# Mutating an antibody Fv against PilZ

The target was the pilus assembly protein PilZ from Gemmobacter.

Target sequence: MLAAVPAVADPRITCRGPEGGHLGAGPACSSLTGLLAGRNVVVTLQLTRDEPQALAGRLIWQTTGGMVSGPIVEVTSADRPLDRRAGERLARGLVQVSDLP

Starting Fv, numbered sequentially along each chain: VH: QVQLQQPGAELVKPGASVKLSCKASGYTFIDYPMNWVKQRPGQGLEWIGNVYILIDVANYNEKFKNKATLTVDTSSSTAYMQLSSLTSDDSAFYYCVRQNANKYDYWGQGTLVTVSA VL: EIVMTQAAPSVPVTPGESVSISCRSSKSLEEPGIPISLNWFLQRPGQSPQLLIYRLSSRASGVPDRFSGSGSETAFTLRTSRVEAEDVGVYYCMQHYELPLTFGSGTKLELK

Predicted complex (target, then binder):
């Protein structure tokens, strides 16, 4: 039996967040895209908070058994507004705590 | 085998502080967030907060943000919770809990803190 | 903050019976396209809590198939068929829909 080499597929990533948010979904979305490069996944990043001192969200992904949601991750700051590095930290945290295929 | 080792008891005086430890073994410490949970004797469970160790982020239940401070020492695979300005309301079991995705799958045996004059 | 309510503080059972334990949330844990994240724990006498169910209906490793979870929106149920002696203890629900994480008040399962 010949071993088949699976086709490499790009991830299908959708990113959403509250209207008028402080950072927007862009920084987290860009980081998530890099972290999932070359993986065959269908994932939504849903921001639930996007405020000057708090950025939070979760991942929702497709499995053969249907849609699954992971834990919420929240990045906060005590003394200054969050910047785009918070989006990068959020994306790393979300991938860590989400059982992505 | 995953283990979370906590001291069994701490006796402390009102107004003092205590630092509770939770030593992890049997897994890669930074790969799993650590959570802390309070349980007064004969009562229910309250989430205190967590540390996402890999990204160096801590979150606190608002009820505890002026009471608890959560830290980690990655070189010893140990999580810590300091409780300050202790009162009798702080007398409880305190658990550390490993988070594996949505699964809060390993719990320490808990430290019984008793605040007594 | 989401309040989790377990209306029954205790449920007496005879071994071999089926039993259901209810949990309600003060806010819907269900949104379109976002599956419910609700956990159940058992705390046996003198022990720390043990995970039984995560993500509403998935059994944790080593948990017997007599345990099942279900629910929607604000109403959730843990069911166990053929209750055994080792099932005695306090059952807690916990929501992971938003921070802070919150637990139900607990339901004690007792043998008659």
């Amino acid at each position: 039996m010949l071993a088949a080499v699976p086709a490499v597929a790009d991830p299908r990533i959708t990113c959403r967040g509250p209207e008028g948010g402080h950072l927007g979904a862009g920084p987290a979305c860009s980081s998530l895209t890099g972290l999932l490069a070359g993986r065959n996944v269908v994932v939504t990043l849903q921001l639930t908070r996007d405020e000057p001192q708090a950025l939070a969200g979760r991942l929702i992904w497709q499995t053969t058994g249907g849609m699954v949601s992971g834990p919420i991750v929240e990045v906060t700051s005590a003394d200054r507004p969050l910047d785009r590095r918070a989006g990068e930290r959020l994306a790393r945290g979300l991938v860590q705590v989400s059982d992505l295929p | 085998q995953v283990q979370l080792q906590q001291p069994g008891a701490e006796l402390v005086k009102p107004g003092a502080s205590v630092k509770l430890s939770c030593k992890a073994s049997g897994y890669t410490f930074i790969d799993y967030p650590m959570n802390w949970v309070k349980q007064r004797p004969g009562q229910g469970l309250e989430w205190i907060g967590n540390v996402y160790i890999l990204i160096d982020v801590a979150n606190y239940n608002e009820k505890f943000k002026n009471k608890a401070t959560l830290t980690v020492d990655t070189s010893s695979s140990t999580a810590y919770m300091q409780l300050s300005s202790l009162t009798s309301d702080d007398s409880a079991f305190y658990y550390c809990v490993r988070q594996n995705a949505n699964k809060y799958d390993y719990w320490g045996q808990g430290t019984l803190v008793t605040v007594s004059a | 903050e989401i309040v989790m309510t377990q209306a029954a503080p205790s449920v007496p059972v005879t071994p071999g019976e089926s039993v259901s334990i209810s949990c309600r949330s003060s806010k819907s844990l269900e949104e379109p396209g976002i599956p419910i994240s609700l956990n159940w724990f058992l705390q046996r006498p003198g022990q720390s809590p043990q995970l039984l169910i995560y993500r509403l209906s998935s059994r944790a490793s080593g948990v017997p198939d007599r345990f099942s979870g279900s629910g929607s929106e604000t109403a959730f149920t843990l069911r166990t068929s053929r209750v055994e002696a080792e099932d005695v203890g306090v059952y807690y629900c916990m929501q992971h829909y938003e921070l802070p994480l919150t637990f139900g008040s607990g339901t004690k399962l007792e043998l008659k």

All structures and mutation effects described here were predicted by computation, and none was measured in an experiment.

## 1. VL R55K

The first mutant replaced VL R55, a CDR-L2 arginine that lay against target V68, with lysine.

The mutation was predicted to weaken binding greatly, and the starting design remained the reference. The mutant could not be placed reliably on the target, so its contacts are unknown. Lysine keeps the positive charge, which suggests that the longer reach or flat guanidinium group of arginine mattered here.

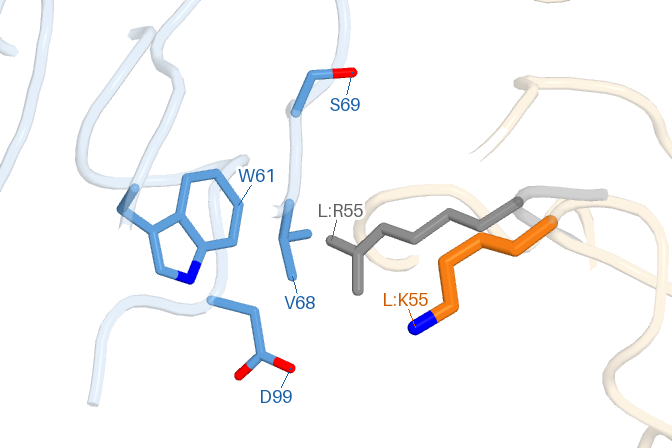
VL R55K is shown with target W61, V68, S69 and D99, with the old side chain in gray, the new one in orange and target residues in blue. Each close-up shows one of several predicted models, with close polar atoms joined by dashes; the discussion ignores those that don't recur across predictions.

## 2. VH K103R

In CDR-H3, VH K103 had no consistent contact with the target and was changed to arginine.

Predicted affinity was essentially unchanged, and the mutation was not kept. VH R103 did form a salt bridge with target D99. An exposed ion pair may only repay the cost of shedding water and immobilizing a long side chain.

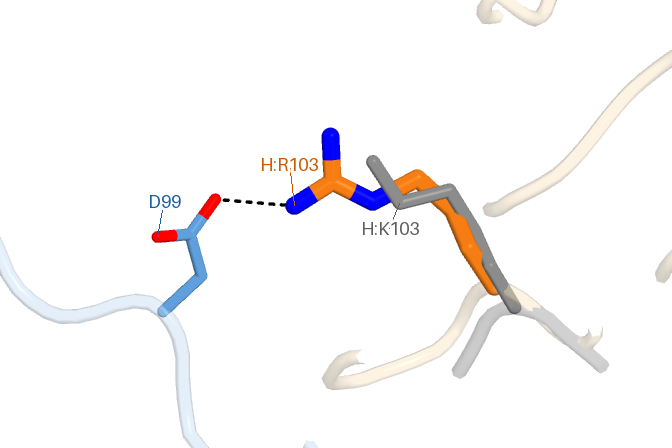
VH K103R is shown with target D99.

## 3. VL I36V

VL I36V removed a methylene group from a CDR-L1 residue that made no lasting contact with the target.

This mutant came out ahead in the prediction and became the reference. VL V36 did not engage the target either, so the contacts do not explain the gain. The smaller side chain may have helped the loop settle into a more suitable shape.

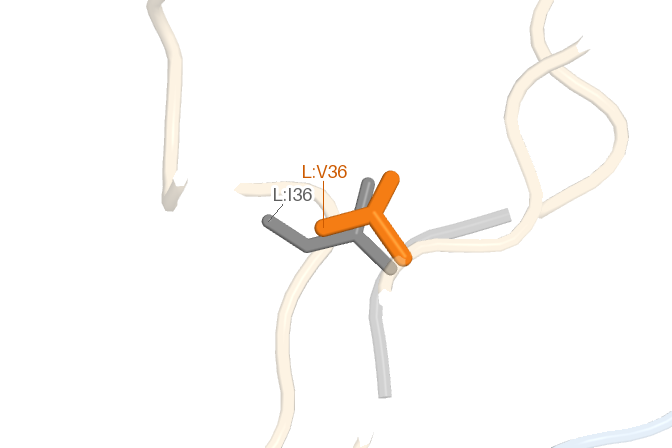
VL I36V is shown with no target residue close enough to be drawn.

## 4. VL I34V

The same substitution was next made at VL I34, also in CDR-L1, which rested on target I60 and S69.

Predicted affinity increased, and VL I34V joined VL I36V in the reference. The valine still touched target I60 but exchanged target S69 for R58, while VL R55 gained a salt bridge with target D99. A shorter side chain that remained branched and hydrophobic probably let the light chain sit better against the target's strands.

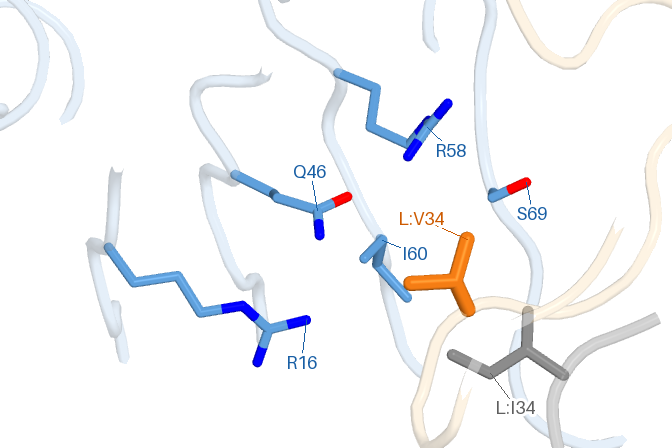
VL I34V is shown with target R16, Q46, R58, I60 and S69, with the old binder laid onto the new pose.

## 5. VH N59L and VL V34E

This mutant combined VH N59L in CDR-H2 with VL V34E in CDR-L1. The asparagine had hydrogen bonded to the backbone of target E74, and the valine had leaned on target R58 and I60.

The pair ranked far lower than the reference and was discarded. No trustworthy model of the complex emerged. Leucine has no side-chain group to make the asparagine's hydrogen bond, and glutamate brings a charge next to a hydrophobic target residue. Either could have been responsible.

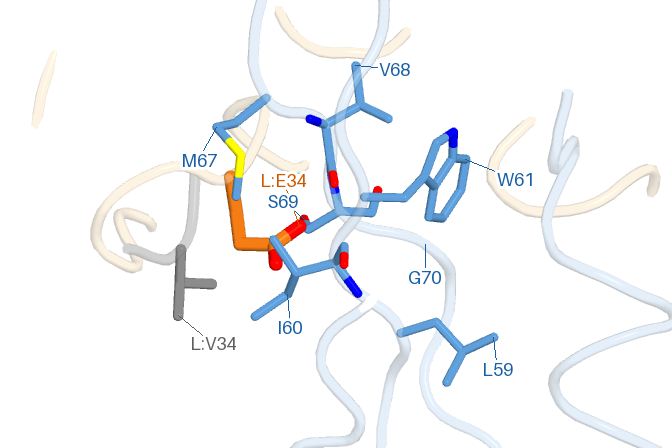
VL V34E is shown with target L59, I60, W61, M67, V68, S69 and G70, with the mutant laid onto the earlier design's pose.

## 6. VL Y97L

VL Y97 in CDR-L3 lay against target R58 and hydrogen bonded to it through its own backbone. It was mutated to leucine.

The prediction put the mutant about level with the reference, which kept its tyrosine. VL L97 preserved the backbone hydrogen bond but lost the packing against target R58. The aromatic ring therefore seemed to contribute little.

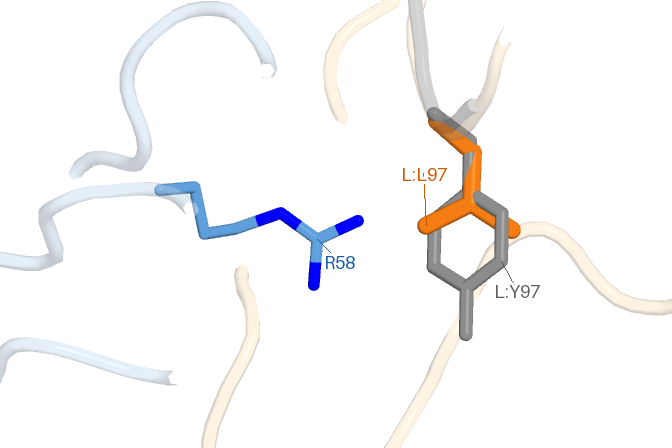
VL Y97L is shown with target R58.

## 7. VH I55R and VH N102S

VH I55R in CDR-H2 was paired with VH N102S in CDR-H3. The isoleucine had nestled against R89, R92 and G93 of a target helix, with its backbone hydrogen bonded to target R89. The asparagine had touched target P71 and hydrogen bonded to the backbone of target S69.

This mutant was expected to be a much weaker binder, and neither mutation was retained. Its position on the target was too uncertain to give contacts. An arginine beside target R89 and R92 would plausibly be repelled, and serine might be too short to reach target S69, but the two effects could not be separated.

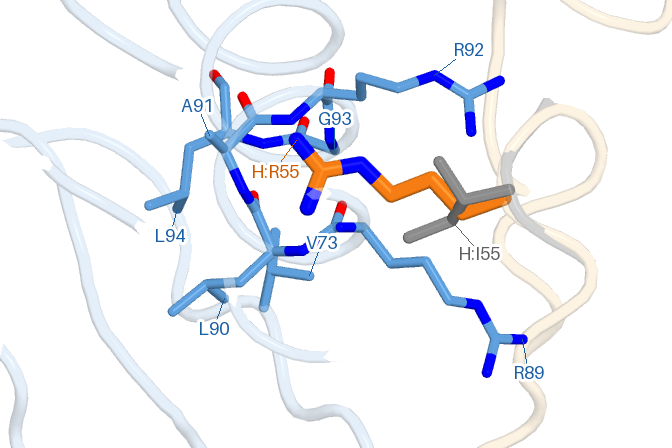
VH I55R is shown with target V73, R89, L90, A91, R92, G93 and L94, with the mutant laid onto the earlier design's pose.

## 8. VL E30D and VL P32D

Two aspartates entered CDR-L1 together. One replaced VL E30, which had no persistent target contact, and the other replaced VL P32, which only grazed target R16.

Together they were predicted to strengthen binding, and both were carried into the new reference. VL D30 stayed out of contact, while the backbone of VL D32 hydrogen bonded to target R16. VL P35 took over the contact with target I60 from VL V34, and VL R55 gained a hydrogen bond to the backbone of target S69.

Removing a proline may have freed the loop to rearrange, and extra negative charge should suit a surface bearing target R16 and R58. Neither mutation was tested alone, so the credit belongs to the pair.

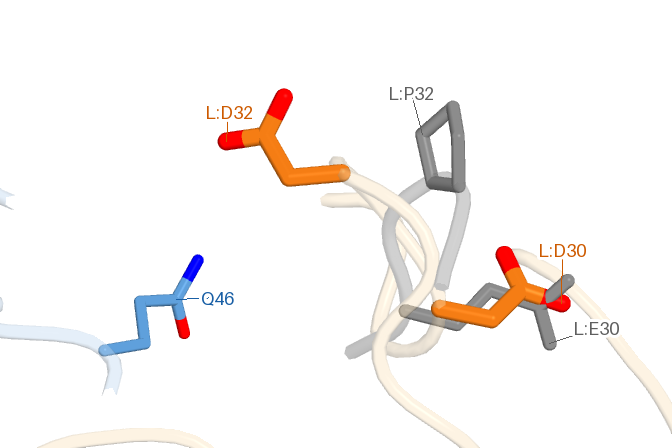
VL P32D and VL E30D are shown with target Q46.

## 9. VL R55V and VL L99F

VL R55V in CDR-L2 was combined with VL L99F in CDR-L3. By now the arginine lay against target W61 and V68, hydrogen bonded to the backbone of target S69 and formed a salt bridge with target D99. The leucine touched target I72.

Predicted affinity decreased, so the reference stood. VL V55 had no regular contact with the target, whereas VL F99 reached both target I72 and E74. CDR-L1 also shifted: VL E31 gained a salt bridge with target R58 and a contact with target I60, but VL D32, V34 and P35 lost their contacts with target R16, R58 and I60, respectively. Given the lysine mutant, losing the arginine was the likelier cause, although the phenylalanine's effect was not isolated.

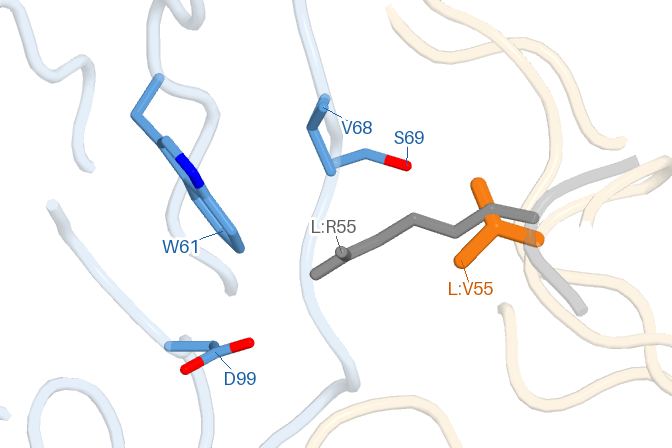
VL R55V is shown with target W61, V68, S69 and D99.

## 10. VH I55S

VH I55, the CDR-H2 residue seated against target R89, R92 and G93, was changed on its own to serine.

The mutant came out far behind in the prediction and was dropped. VH S55 merely brushed target G93 and Q96, and the backbone hydrogen bond to target R89 was gone. Across the interface, CDR-L1 rearranged and lost its hydrogen bond to target R16.

A glycine leaves an open spot on a helix surface, here flanked by the aliphatic stems of arginines. Isoleucine probably filled that spot in a way that small, polar serine could not. A need for nonpolar bulk would also fit the earlier mutant carrying VH I55R.

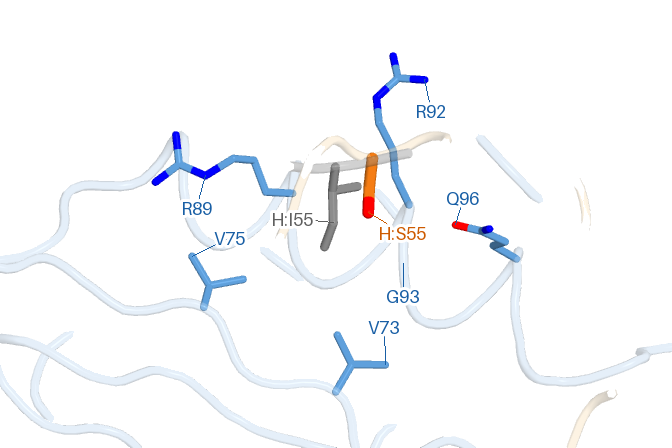
VH I55S is shown with target V73, V75, R89, R92, G93 and Q96.

## 11. VL V34D

Aspartate was substituted for VL V34, which in the reference lay against target R58.

This mutant ranked lower, and the valine stayed. VL D34 touched target I60 and formed no salt bridge with target R58. The hydrogen bonds from VL D32 to target R16 and from VL R55 to target S69 both disappeared. The position seemed to call for a nonpolar group, even with an arginine close by.

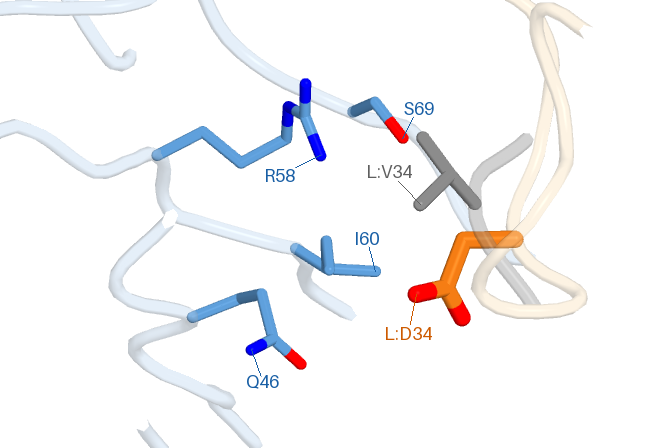
VL V34D is shown with target Q46, R58, I60 and S69.

## 12. VL V34Q

VL V34Q put a longer, neutral, polar side chain in place of the same valine beside target R58.

A large drop in predicted affinity followed, leaving the reference unchanged. VL Q34 contacted target M67 instead. VL P35 came away from target I60 and M67, and VL D32 lost its bond to target R16, although VL E31 gained a salt bridge with target R58.

Charge alone thus could not explain the preferences at this position. Valine's advantage over isoleucine, aspartate and glutamine pointed to a site suited to a compact hydrophobic residue, and the double mutant containing glutamate was consistent with that.

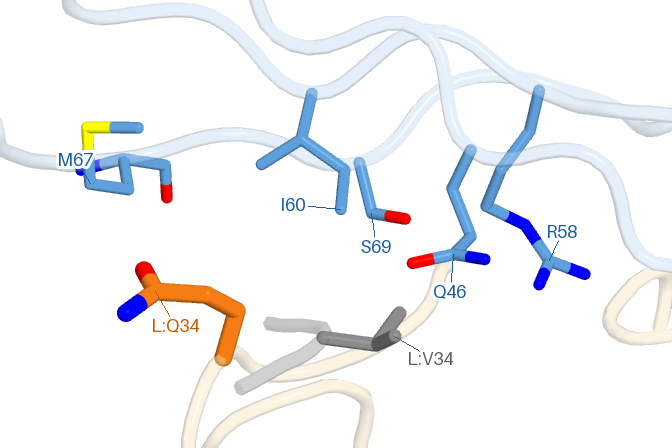
VL V34Q is shown with target Q46, R58, I60, M67 and S69.

## 13. VL G33D and VL P35K

The CDR-L1 residues on either side of VL V34 were changed through VL G33D and VL P35K. The glycine had only skimmed target I60. The proline had covered target I60, M67 and V68 and made a backbone hydrogen bond to target S69.

The combination was predicted to weaken binding and was set aside. VL D33 lightly touched target M67, and VL K35 made backbone-to-backbone hydrogen bonds with target M67 and S69 without reproducing the proline's packing. VL V34 moved from target R58 to M67, V68 and S69, while the hydrogen bonds from VH N102 to target S69 and from VL D32 to target R16 were lost. Glycine and proline both shape loops, so either replacement could have displaced CDR-L1.

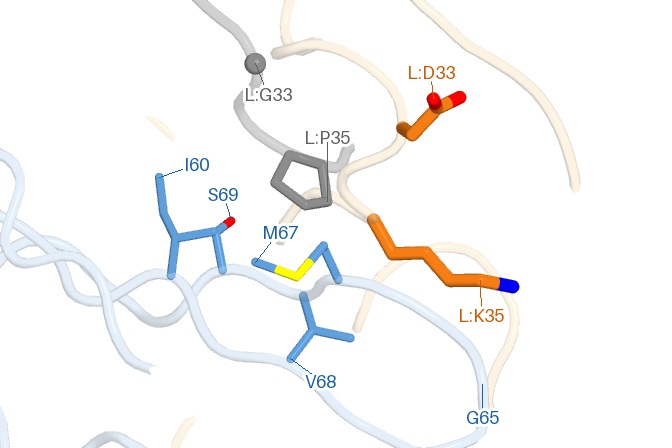
VL P35K and VL G33D are shown with target I60, G65, M67, V68 and S69.

## 14. VL Y97F

VL Y97F removed the hydroxyl from the CDR-L3 tyrosine that rested on target R58 and bonded to it through the backbone.

The mutant was expected to bind about as well as the reference and was not adopted. VL F97 kept both interactions. Along with the leucine mutant, this suggested that neither the hydroxyl nor the ring was essential.

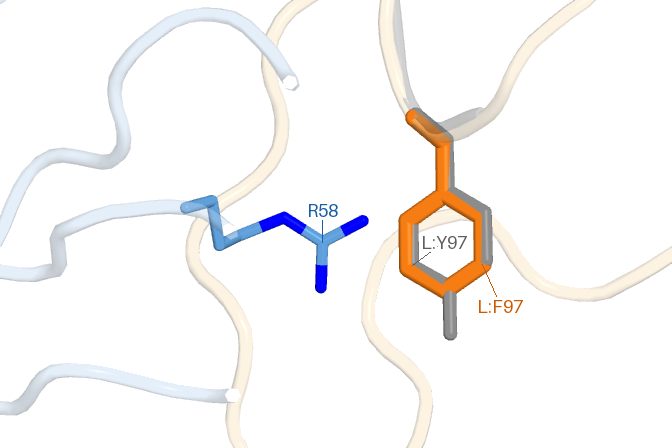
VL Y97F is shown with target R58.

## 15. VH D31N

In CDR-H1, VH D31 hydrogen bonded to target Q96 through its backbone. Mutation to asparagine removed its charge while keeping its size.

The predicted ranking hardly moved, and the aspartate remained in the reference. VH N31 made the same hydrogen bond, probably because a main-chain interaction depends little on the side chain's charge.

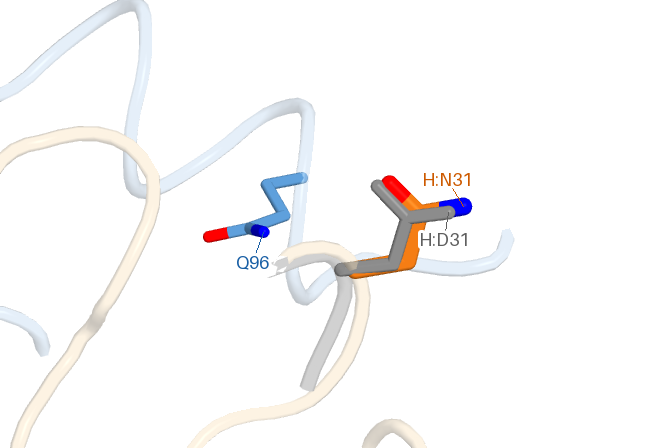
VH D31N is shown with target Q96.

## 16. VL D32E

VL D32E lengthened the acidic CDR-L1 residue whose backbone hydrogen bonded to target R16.

The prediction placed this mutant behind the reference, and it was not kept. VL E32 had no stable target contact. VL V34 left target R58, VL P35 left target I60, and VH A101 left target D99, while VL E31 formed a salt bridge with target R58. Since the charge was unchanged, the shorter aspartate probably helped by supporting the loop's shape.

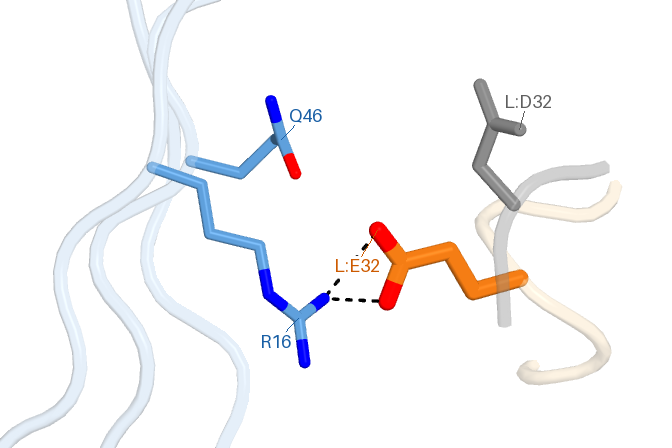
VL D32E is shown with target R16 and Q46.

## The final design

The best design was mutant 8, carrying VL E30D, P32D, I34V and I36V, all in CDR-L1. It was expected to be a much stronger binder than the starting Fv, and its interface was modelled with confidence.

Final sequence: VH: QVQLQQPGAELVKPGASVKLSCKASGYTFIDYPMNWVKQRPGQGLEWIGNVYILIDVANYNEKFKNKATLTVDTSSSTAYMQLSSLTSDDSAFYYCVRQNANKYDYWGQGTLVTVSA VL: EIVMTQAAPSVPVTPGESVSISCRSSKSLDEDGVPVSLNWFLQRPGQSPQLLIYRLSSRASGVPDRFSGSGSETAFTLRTSRVEAEDVGVYYCMQHYELPLTFGSGTKLELK

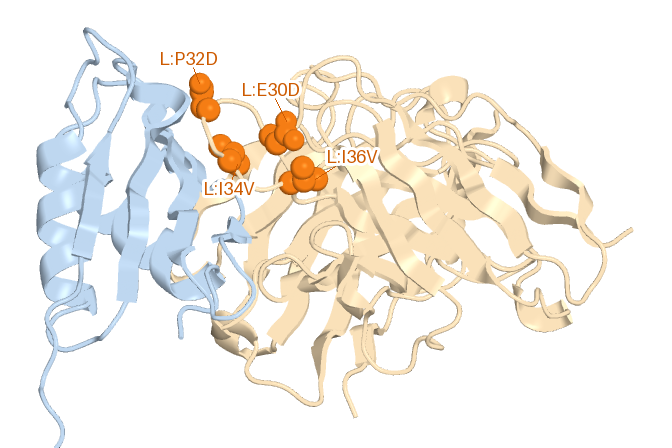
The whole final complex is shown with the target in pale blue, the binder in pale orange and the side chains that differ from the start as orange spheres.

## What the predictions favor against PilZ

On the heavy chain, the predictions favored a bulky hydrophobic residue, isoleucine, at VH 55 against the target helix at R89, R92 and G93. Nearby, VH P33, Y52, L54 and V57 covered target V97, V73, Q96 and V75, although these binder positions were never varied. VH N59 and N102 hydrogen bonded to the target backbone. They were changed only in double mutants, so their individual importance remained uncertain.

On the light chain, arginine was preferred at VL 55, where it combined packing against target W61 and V68 with polar bonds to target S69 and D99. CDR-L1 did best with compact valines at VL 34 and 36, aspartates at VL 30 and 32, and glycine and proline retained at VL 33 and 35. VL 97 and VH 31, which bonded through their backbones, tolerated the substitutions tried.

The predictions argued against polar replacements at VL 34 or VH 55, and against assuming that lysine can stand in for arginine at VL 55 or glutamate for aspartate at VL 32. An added salt bridge was not enough: VH R103 brought no predicted gain, and VL E31 paired with target R58 only in mutants that ranked lower. The predictions favored side chains that fitted closely and appeared to hold CDR-L1 in place against the target's strands.